The target was a SnoaL-like domain-containing protein from Streptosporangiaceae.

Target sequence: MSDYWSIKRRLAEAINNHDLHRVLEAFSPDAVVVSPSGVAEGREQIAWLYEQTFKSFPDYHLTTWFEAVGCQAPMMVEWTATGTHLGPLLLPDGRELQATGRPITIRGTCASFVEDGRIKTHREYYDQLELYTQLGMCLTEAGRAAA

Starting minibinder sequence: SRRDVVERAIRALRMMGIRDVADLPRERRKEFYSFLKEAIEILEENPDSLSFDEIMDLLERIFEEAGLENIELRRLARKALDILRGIFEEAERR

The predicted pose of the binder on its target:
């Protein structure tokens, strides 16, 4: 049991130090990360995902709230992430939103399945609308200009 | 700078491999990723040595040689090349 929590603690510390090498060590070589941003398979794609997060938010900081126990069930965590938008951010439509200087606070949960002391599957759940509205964006209907 | 433009192109390709294929079966995601890796390698190996037109010529050749038979994969690969061409054309106007 302590090994699961130490893995999550080390991952959170690695993320908060922006230490990509240590982030990747928490994942198995063939791990899968599923998130609102898409599906990253293997450490190479996972590295790209975290690298872009750190580039967009150089002060990105993760705080965890709740951790559920289970050796055969996913490790569950509630989290809050904060940061300042100081680097380019890729949008779902392929454009880059240049640094806005705006702060973000987003909340979410994740479920991590651990095997052999490393994360094999990691699923992230958060509201992308919460993120984009904090950056000054809004919803519009497809094919309708903003009024 | 030219290096900044090439780095933007690489970021766009990397994220397409995660974002634009998320709803495809795993084997097709892997096939698209292999195409993207070849494209990224050309960009990483030639950040200053080839013109943008020469880079696009190499990328078009890789696209043709990939032999992608799945219609959605061919569409995504074409989309990737169109995005890169747009990035390079914008950079040349500056």
């Amino acid at each position: 049991m302590s090994d699961y929590w130490s893995i999550k603690r080390r991952l959170a510390e690695a993320i908060n130090n922006h230490d990509l090498h240590r982030v990747l060590e928490a994942f198995s070589p063939d791990a899968v990360v599923v998130s609102p941003s898409g599906v990253a398979e293997g450490r190479e794609q996972i590295a790209w995902l975290y690298e872009q997060t750190f580039k967009s938010f150089p002060d990105y900081h993760l705080t965890t709230w709740f951790e559920a126990v289970g050796c055969q069930a996913p490790m569950m965590v509630e989290w809050t992430a904060t940061g300042t938008h100081l680097g380019p951010l890729l949008l779902p439509d392929g454009r880059e939103l240049q640094a806005t200087g705006r702060p973000i606070t987003i909340r979410g949960t994740c479920a991590s399945f651990v095997e052999d002391g490393r994360i094999k599957t990691h699923r992230e759940y958060y509201d992308q609308l919460e993120l984009y509205t904090q950056l000054g964006m809004c919803l519009t209907e497809a094919g309708r200009a903003a009024a | 700078s030219r290096r900044d433009v090439v780095e933007r192109a690489i970021r766009a390709l990397r994220m397409m491999g995660i974002r634009d294929v998320a709803d495809l079966p795993r084997e097709r995601r892997k096939e698209f990723y292999s195409f993207l890796k070849e494209a990224i390698e050309i960009l990483e190996e030639n950040p200053d040595s080839l013109s943008f037109d020469e880079i696009m010529d190499l990328l078009e050749r890789i696209f043709e040689e990939a032999g992608l038979e799945n219609i959605e994969l061919r569409r995504l690969a074409r989309k990737a090349l169109d995005i890169l061409r747009g990035i390079f054309e914008e950079a040349e106007r500056r």

Every structure and effect described here was computed, and none was measured.

## Candidate 1: positions 8 and 14

The mutations p.Arg8His+p.Arg14Lys, in the binder's first helix, were predicted to stabilize the complex relative to the starting design. Arg8 had rested against target Glu96. His8 kept that contact, reached target Arg95 and hydrogen-bonded to the backbone of target Gly94. Lys14, like the arginine before it, lay against target Trp48 and formed a salt bridge with target Glu51. The new hydrogen bond offered a plausible explanation, although neither mutation was tested alone. Both were carried forward.

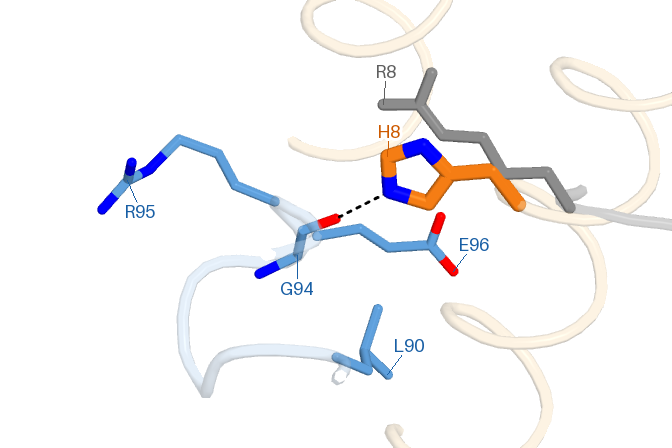
Binder p.Arg8His with target Leu90, Gly94, Arg95 and Glu96, showing the old side chain in gray, the new one in orange and the target residues in blue. Throughout, dashed lines are the polar contacts of just the one model drawn; some don't hold up in repeat predictions, and the text doesn't count them.

## Candidate 2: position 8

With p.His8Ser, the binder was less likely to bind, by the model, than the best design so far. Serine hydrogen-bonded to target Glu96 but gave up histidine's bond to Gly94 and its packing against Arg95 and Glu96. Binder Arg19 also exchanged its contact with target Pro92 for a hydrogen bond to the Leu90 backbone. Serine was probably too small to cover this part of the target.

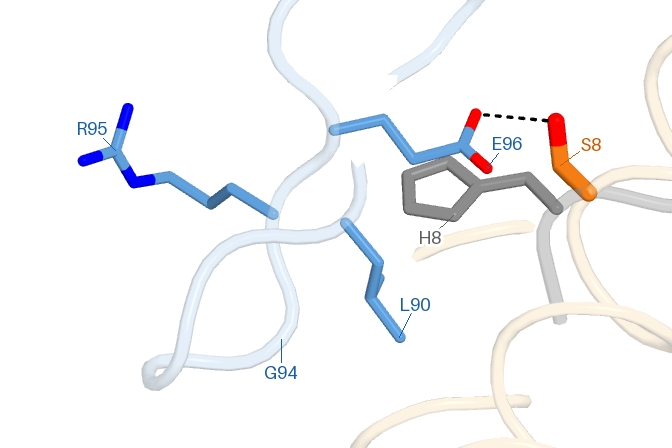
Binder p.His8Ser with target Leu90, Gly94, Arg95 and Glu96.

## Candidate 3: positions 29 and 79

The predicted effect of p.Arg29His+p.Lys79Val was neutral, and the pair was not kept. In the binder's second helix, Arg29 had formed a salt bridge with target Glu41, which the shorter histidine only grazed. In the fourth helix, Val79 lost lysine's marginal contact with target Pro92, and binder Arg19 also left that proline. Unless the mutations offset each other, these contacts counted for little.

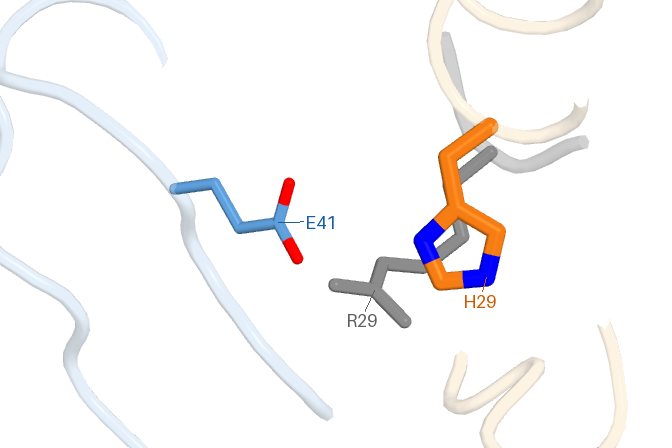
Binder p.Arg29His with target Glu41.

## Candidate 4: position 40

The second-helix mutation p.Ile40Thr was predicted to destabilize the complex and was dropped. Isoleucine had lain against target Trp48, whereas the smaller, more polar threonine made no lasting contact. Binder Tyr33 also lost its hold on target Glu44 and Trp48, and binder Lys14 its salt bridge with target Glu51. Hydrophobic bulk beside the tryptophan thus appeared to support neighboring interactions as well.

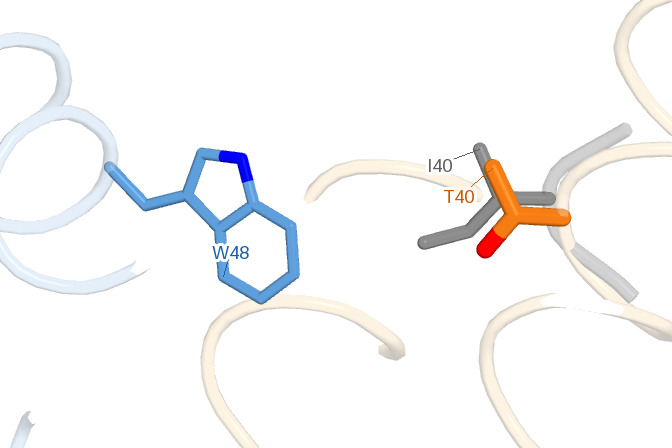
Binder p.Ile40Thr with target Trp48.

## Candidate 5: positions 8 and 14

For p.His8Arg+p.Lys14Glu, the predicted effect was strongly negative. Binder Arg8 retained the hydrogen bond to target Gly94 and formed a salt bridge with Glu96, though it no longer lay against Arg95. Binder Glu14 still touched target Trp48 but could not pair with Glu51. Placing one carboxylate near another probably contributed to the penalty, but the charge reversal was not isolated. Neither mutation was kept.

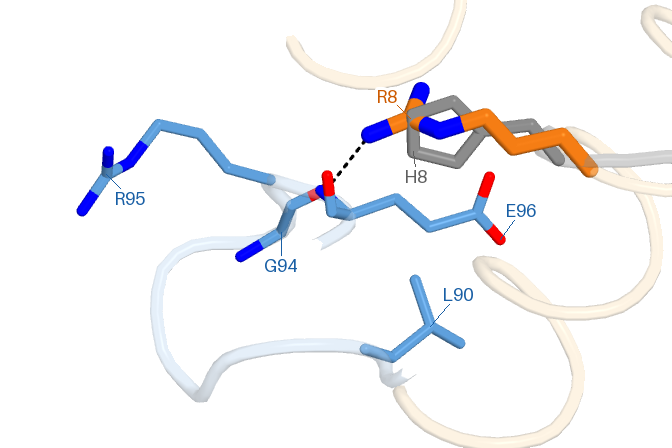
Binder p.His8Arg with target Leu90, Gly94, Arg95 and Glu96.

## Candidate 6: positions 8 and 18

By the model, p.His8Arg+p.Ile18Tyr left the binder far less likely to bind, and the pair was discarded. Ile18, in the binder's first helix, had nestled among target Gly38, Val39, Ala40, Gln45, Trp48 and Leu49, with a hydrogen bond joining its backbone to that of Val39. The mutant could not be placed reliably on the target, so its contacts offered no explanation. Tyrosine may have been too bulky for the site.

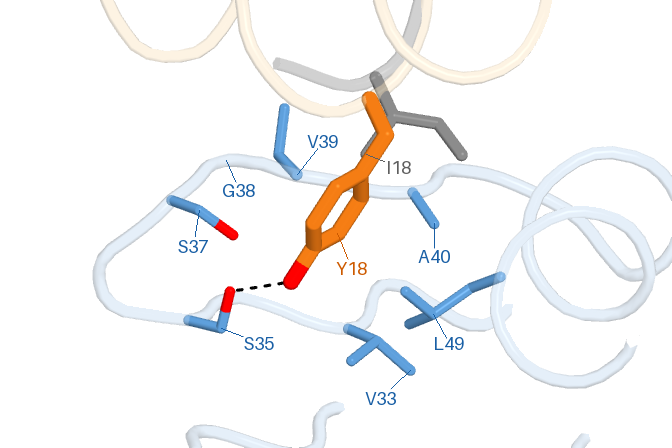
Binder p.Ile18Tyr with target Val33, Ser35, Ser37, Gly38, Val39, Ala40 and Leu49.

## Candidate 7: position 19

The mutation p.Arg19Ser left the predicted stability of the complex essentially unchanged. In the binder's first helix, Arg19 had leaned on Pro92 in a target loop, while serine only brushed target Ser37 and Gly38. The proline contact therefore seemed dispensable, but with nothing gained, arginine stayed.

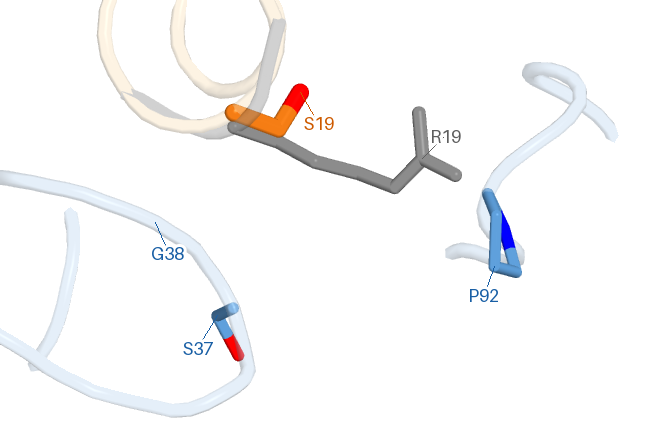
Binder p.Arg19Ser with target Ser37, Gly38 and Pro92.

## Candidate 8: positions 11 and 18

Together, p.Arg11Met+p.Ile18Met had a negative predicted effect and were not retained. Binder Arg11 had paired with target Glu96 while lying near the like charge of target Lys55. Met11 instead touched target Gln52 and Leu90, and binder Glu7 gained a salt bridge with Lys55. Met18 preserved the backbone hydrogen bond and most of isoleucine's contacts, but lost target Gly38. Either the missing Glu96 salt bridge or a poorer fit of the flexible, unbranched Met18 could have been responsible.

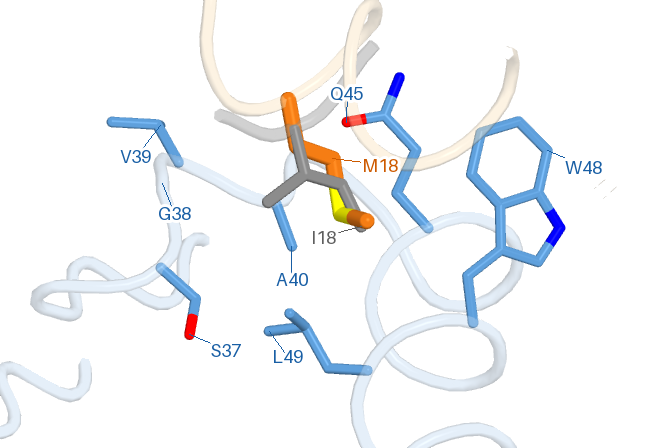
Binder p.Ile18Met with target Ser37, Gly38, Val39, Ala40, Gln45, Trp48 and Leu49.

## Candidate 9: position 8

Introducing p.His8Asn was predicted to destabilize the complex, so histidine remained. Asparagine reproduced the hydrogen bond to target Gly94 and the contact with Glu96, but not the packing against Arg95. Binder Arg19 gained a hydrogen bond to the backbone of target Pro92. The Gly94 bond was apparently insufficient by itself, and histidine's advantage may have lain in also presenting a flat ring to the target strand.

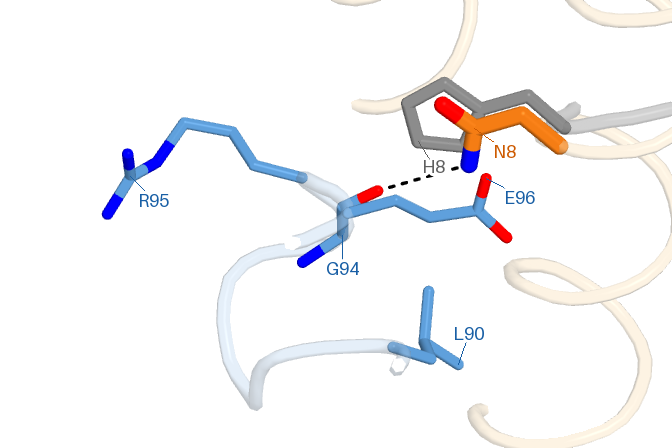
Binder p.His8Asn with target Leu90, Gly94, Arg95 and Glu96.

## Candidate 10: positions 8 and 19

The candidate carrying p.His8Asn+p.Arg19Tyr was much less likely to bind, by the model, and was set aside. Binder Asn8 now scarcely reached target Glu96 and made no bond to Gly94. Binder Tyr19 kept arginine's contact with target Pro92, added Ser37 and Leu91, and hydrogen-bonded to the Leu90 backbone. Meanwhile, binder Ile18 lost its packing against target Val39, Gln45 and Trp48. The gains along the loops may have come at the cost of unseating the isoleucine.

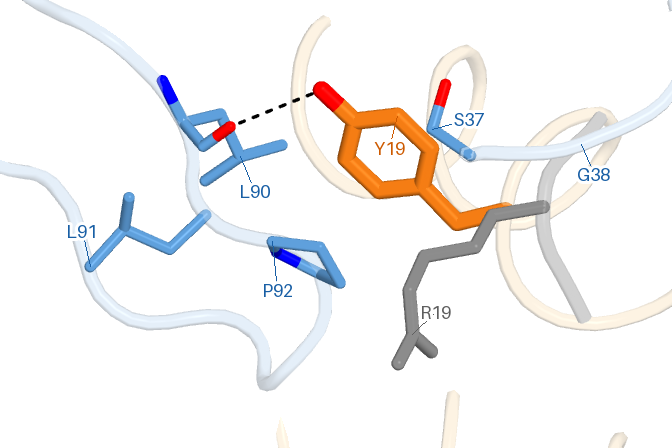
Binder p.Arg19Tyr with target Ser37, Gly38, Leu90, Leu91 and Pro92.

## Candidate 11: positions 18 and 19

The pair p.Ile18Trp+p.Arg19Lys was predicted to destabilize the complex severely and was rejected. Binder Trp18 touched the same residues as isoleucine but lost the backbone hydrogen bond with target Val39. Binder Lys19 left target Pro92 and merely skimmed Pro36, Ser37 and Gly38, while binder Tyr33 lost its hydrogen bond to target Glu44 and its contact with Trp48. The large indole may have wedged the backbones apart, although a contribution from lysine could not be excluded.

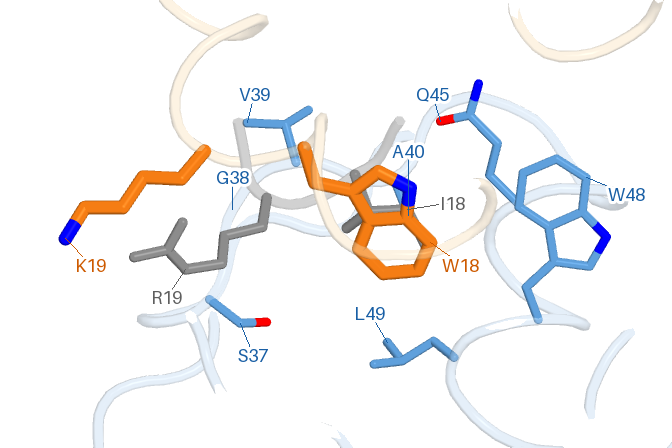
Binder p.Ile18Trp+p.Arg19Lys with target Ser37, Gly38, Val39, Ala40, Gln45, Trp48 and Leu49.

## Candidate 12: position 86

The predicted effect of p.Gly86Arg, in the binder's fourth helix, was positive. Glycine had made no persistent contact, whereas arginine hydrogen-bonded to the backbone of Asp93 in a target loop. Binder Arg11 also came to rest against target Lys55. A long hydrogen-bond donor probably helped by extending the interface, even with the like charge of target Arg95 nearby. This candidate became the best design so far.

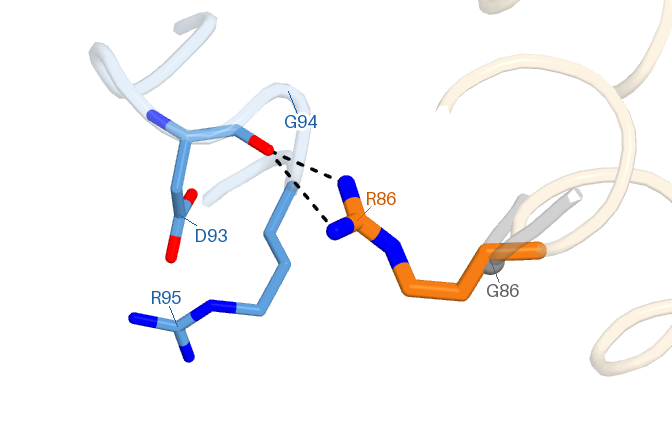
Binder p.Gly86Arg with target Asp93, Gly94 and Arg95.

## Candidate 13: position 33

With p.Tyr33Arg in its second helix, the binder was more likely to bind, by the model. Tyrosine had hydrogen-bonded to target Glu44 and lain against Glu44, Gln45 and Trp48. Arginine stayed against target Gln45, hydrogen-bonded to it and to the Val39 backbone, and formed a salt bridge with Glu41. Elsewhere, binder Arg11 and Met15 settled onto target Trp48, and the backbone of binder Gly17 bonded to target Gln45.

The losses included the salt bridge from binder Lys37 to target Glu44 and the packing of binder Ala22 and Arg11 against target Val39 and Lys55, respectively. The guanidinium group, able to engage neutral and charged acceptors at once, seemed to more than compensate. The mutation was carried forward.

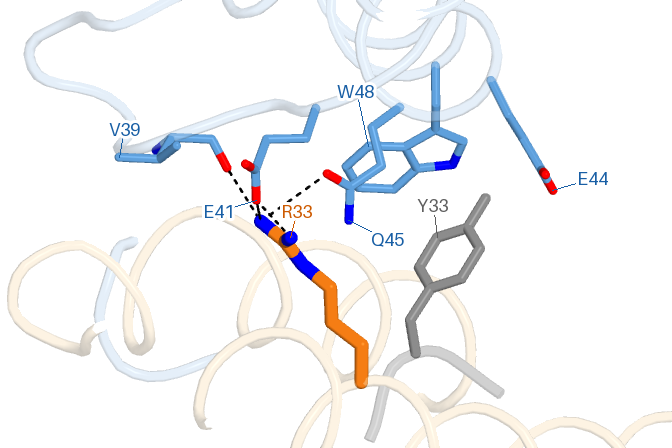
Binder p.Tyr33Arg with target Val39, Glu41, Glu44, Gln45 and Trp48.

## Candidate 14: position 22

The first-helix mutation p.Ala22Val had a neutral predicted effect and was not adopted. Valine sat against target Gly38 and Val39, which alanine had hardly reached. The contacts did not explain why this fuller packing brought no benefit.

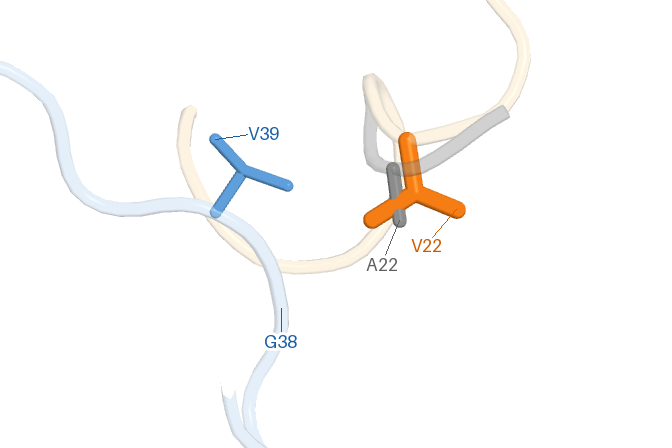
Binder p.Ala22Val with target Gly38 and Val39.

## Candidate 15: position 11

On its own, p.Arg11Met left the binder about as likely to bind, by the model, and arginine was retained. Methionine touched target Gln52 in place of arginine's contact with Trp48 and salt bridge with Glu96. Binder Met15 lost target Trp48 and binder Gly17 its bond to target Gln45, while binder Arg86 no longer lay near the like charge of target Arg95. This tolerance pointed to Met18 as the likelier liability in candidate 8, although the surrounding design had since changed.

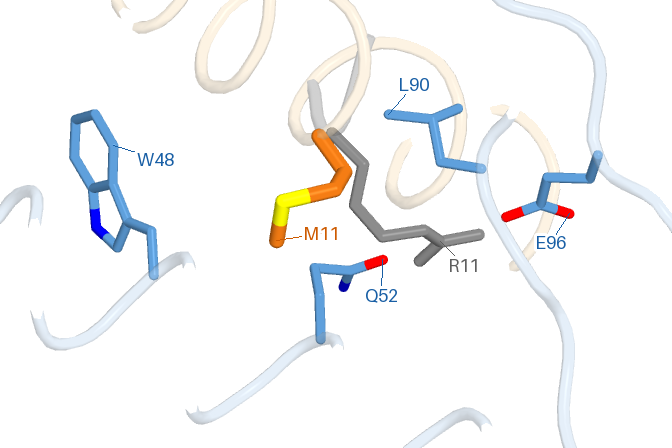
Binder p.Arg11Met with target Trp48, Gln52, Leu90 and Glu96.

## Candidate 16: positions 19 and 74

The combination p.Arg19Ser+p.Arg74Lys was predicted neither to stabilize nor to destabilize the complex appreciably, and was not kept. Binder Ser19 again traded target Pro92 for glancing contacts with Ser37 and Gly38. Position 74, in the binder's fourth helix, had no consistent partner with either side chain. Binder Arg86 drew away from target Arg95, shedding both packing and a possible repulsion.

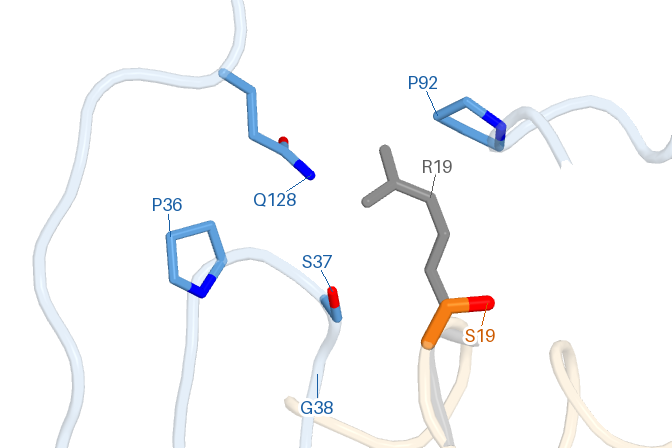
Binder p.Arg19Ser with target Pro36, Ser37, Gly38, Pro92 and Gln128.

## What the predictions favored

The best design overall was candidate 13, which carried p.Arg8His+p.Arg14Lys+p.Tyr33Arg+p.Gly86Arg. By the model, it was far more likely to bind than the starting design, and its interface was predicted with confidence.

Final sequence: SRRDVVEHAIRALKMMGIRDVADLPRERRKEFRSFLKEAIEILEENPDSLSFDEIMDLLERIFEEAGLENIELRRLARKALDILRRIFEEAERR

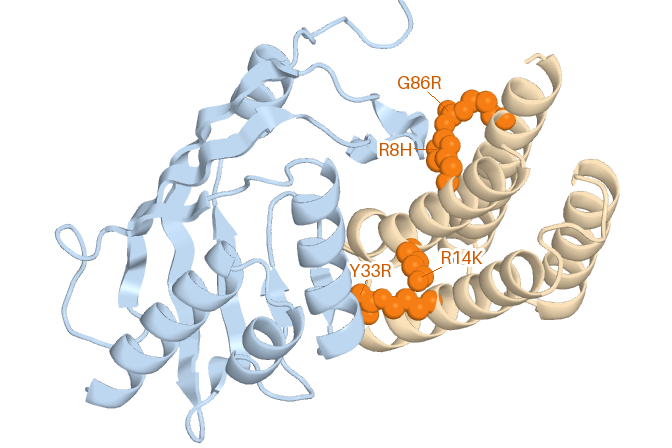
The whole final complex, with the target in pale blue, the binder in pale orange and the side chains that differ from the start as orange spheres.

The predictions favored a binder with a medium-sized, branched hydrophobic side chain at position 18, seated between the target's Val39 strand and Trp48 helix with its backbone hydrogen bond intact. Binder Met15 and Ile40 offered further nonpolar surface around that tryptophan. The preferred polar residues each reached the target's backbone: binder His8 at Gly94, Arg86 at Asp93, and Arg33 at Val39, where it also engaged target Glu41 and Gln45. A basic residue appeared to suit binder position 14, although in the final complex Lys14 retained only its contact with target Trp48.

Binder positions 11, 22, 29, 74 and 79 each accepted a substitution with little predicted change, and position 19 accepted serine. The predictions argued against serine or asparagine at binder position 8 and threonine at 40. On the less certain evidence of paired mutations, they also disfavored an acid at 14, tyrosine at 19, and methionine or, especially, a large aromatic ring at 18.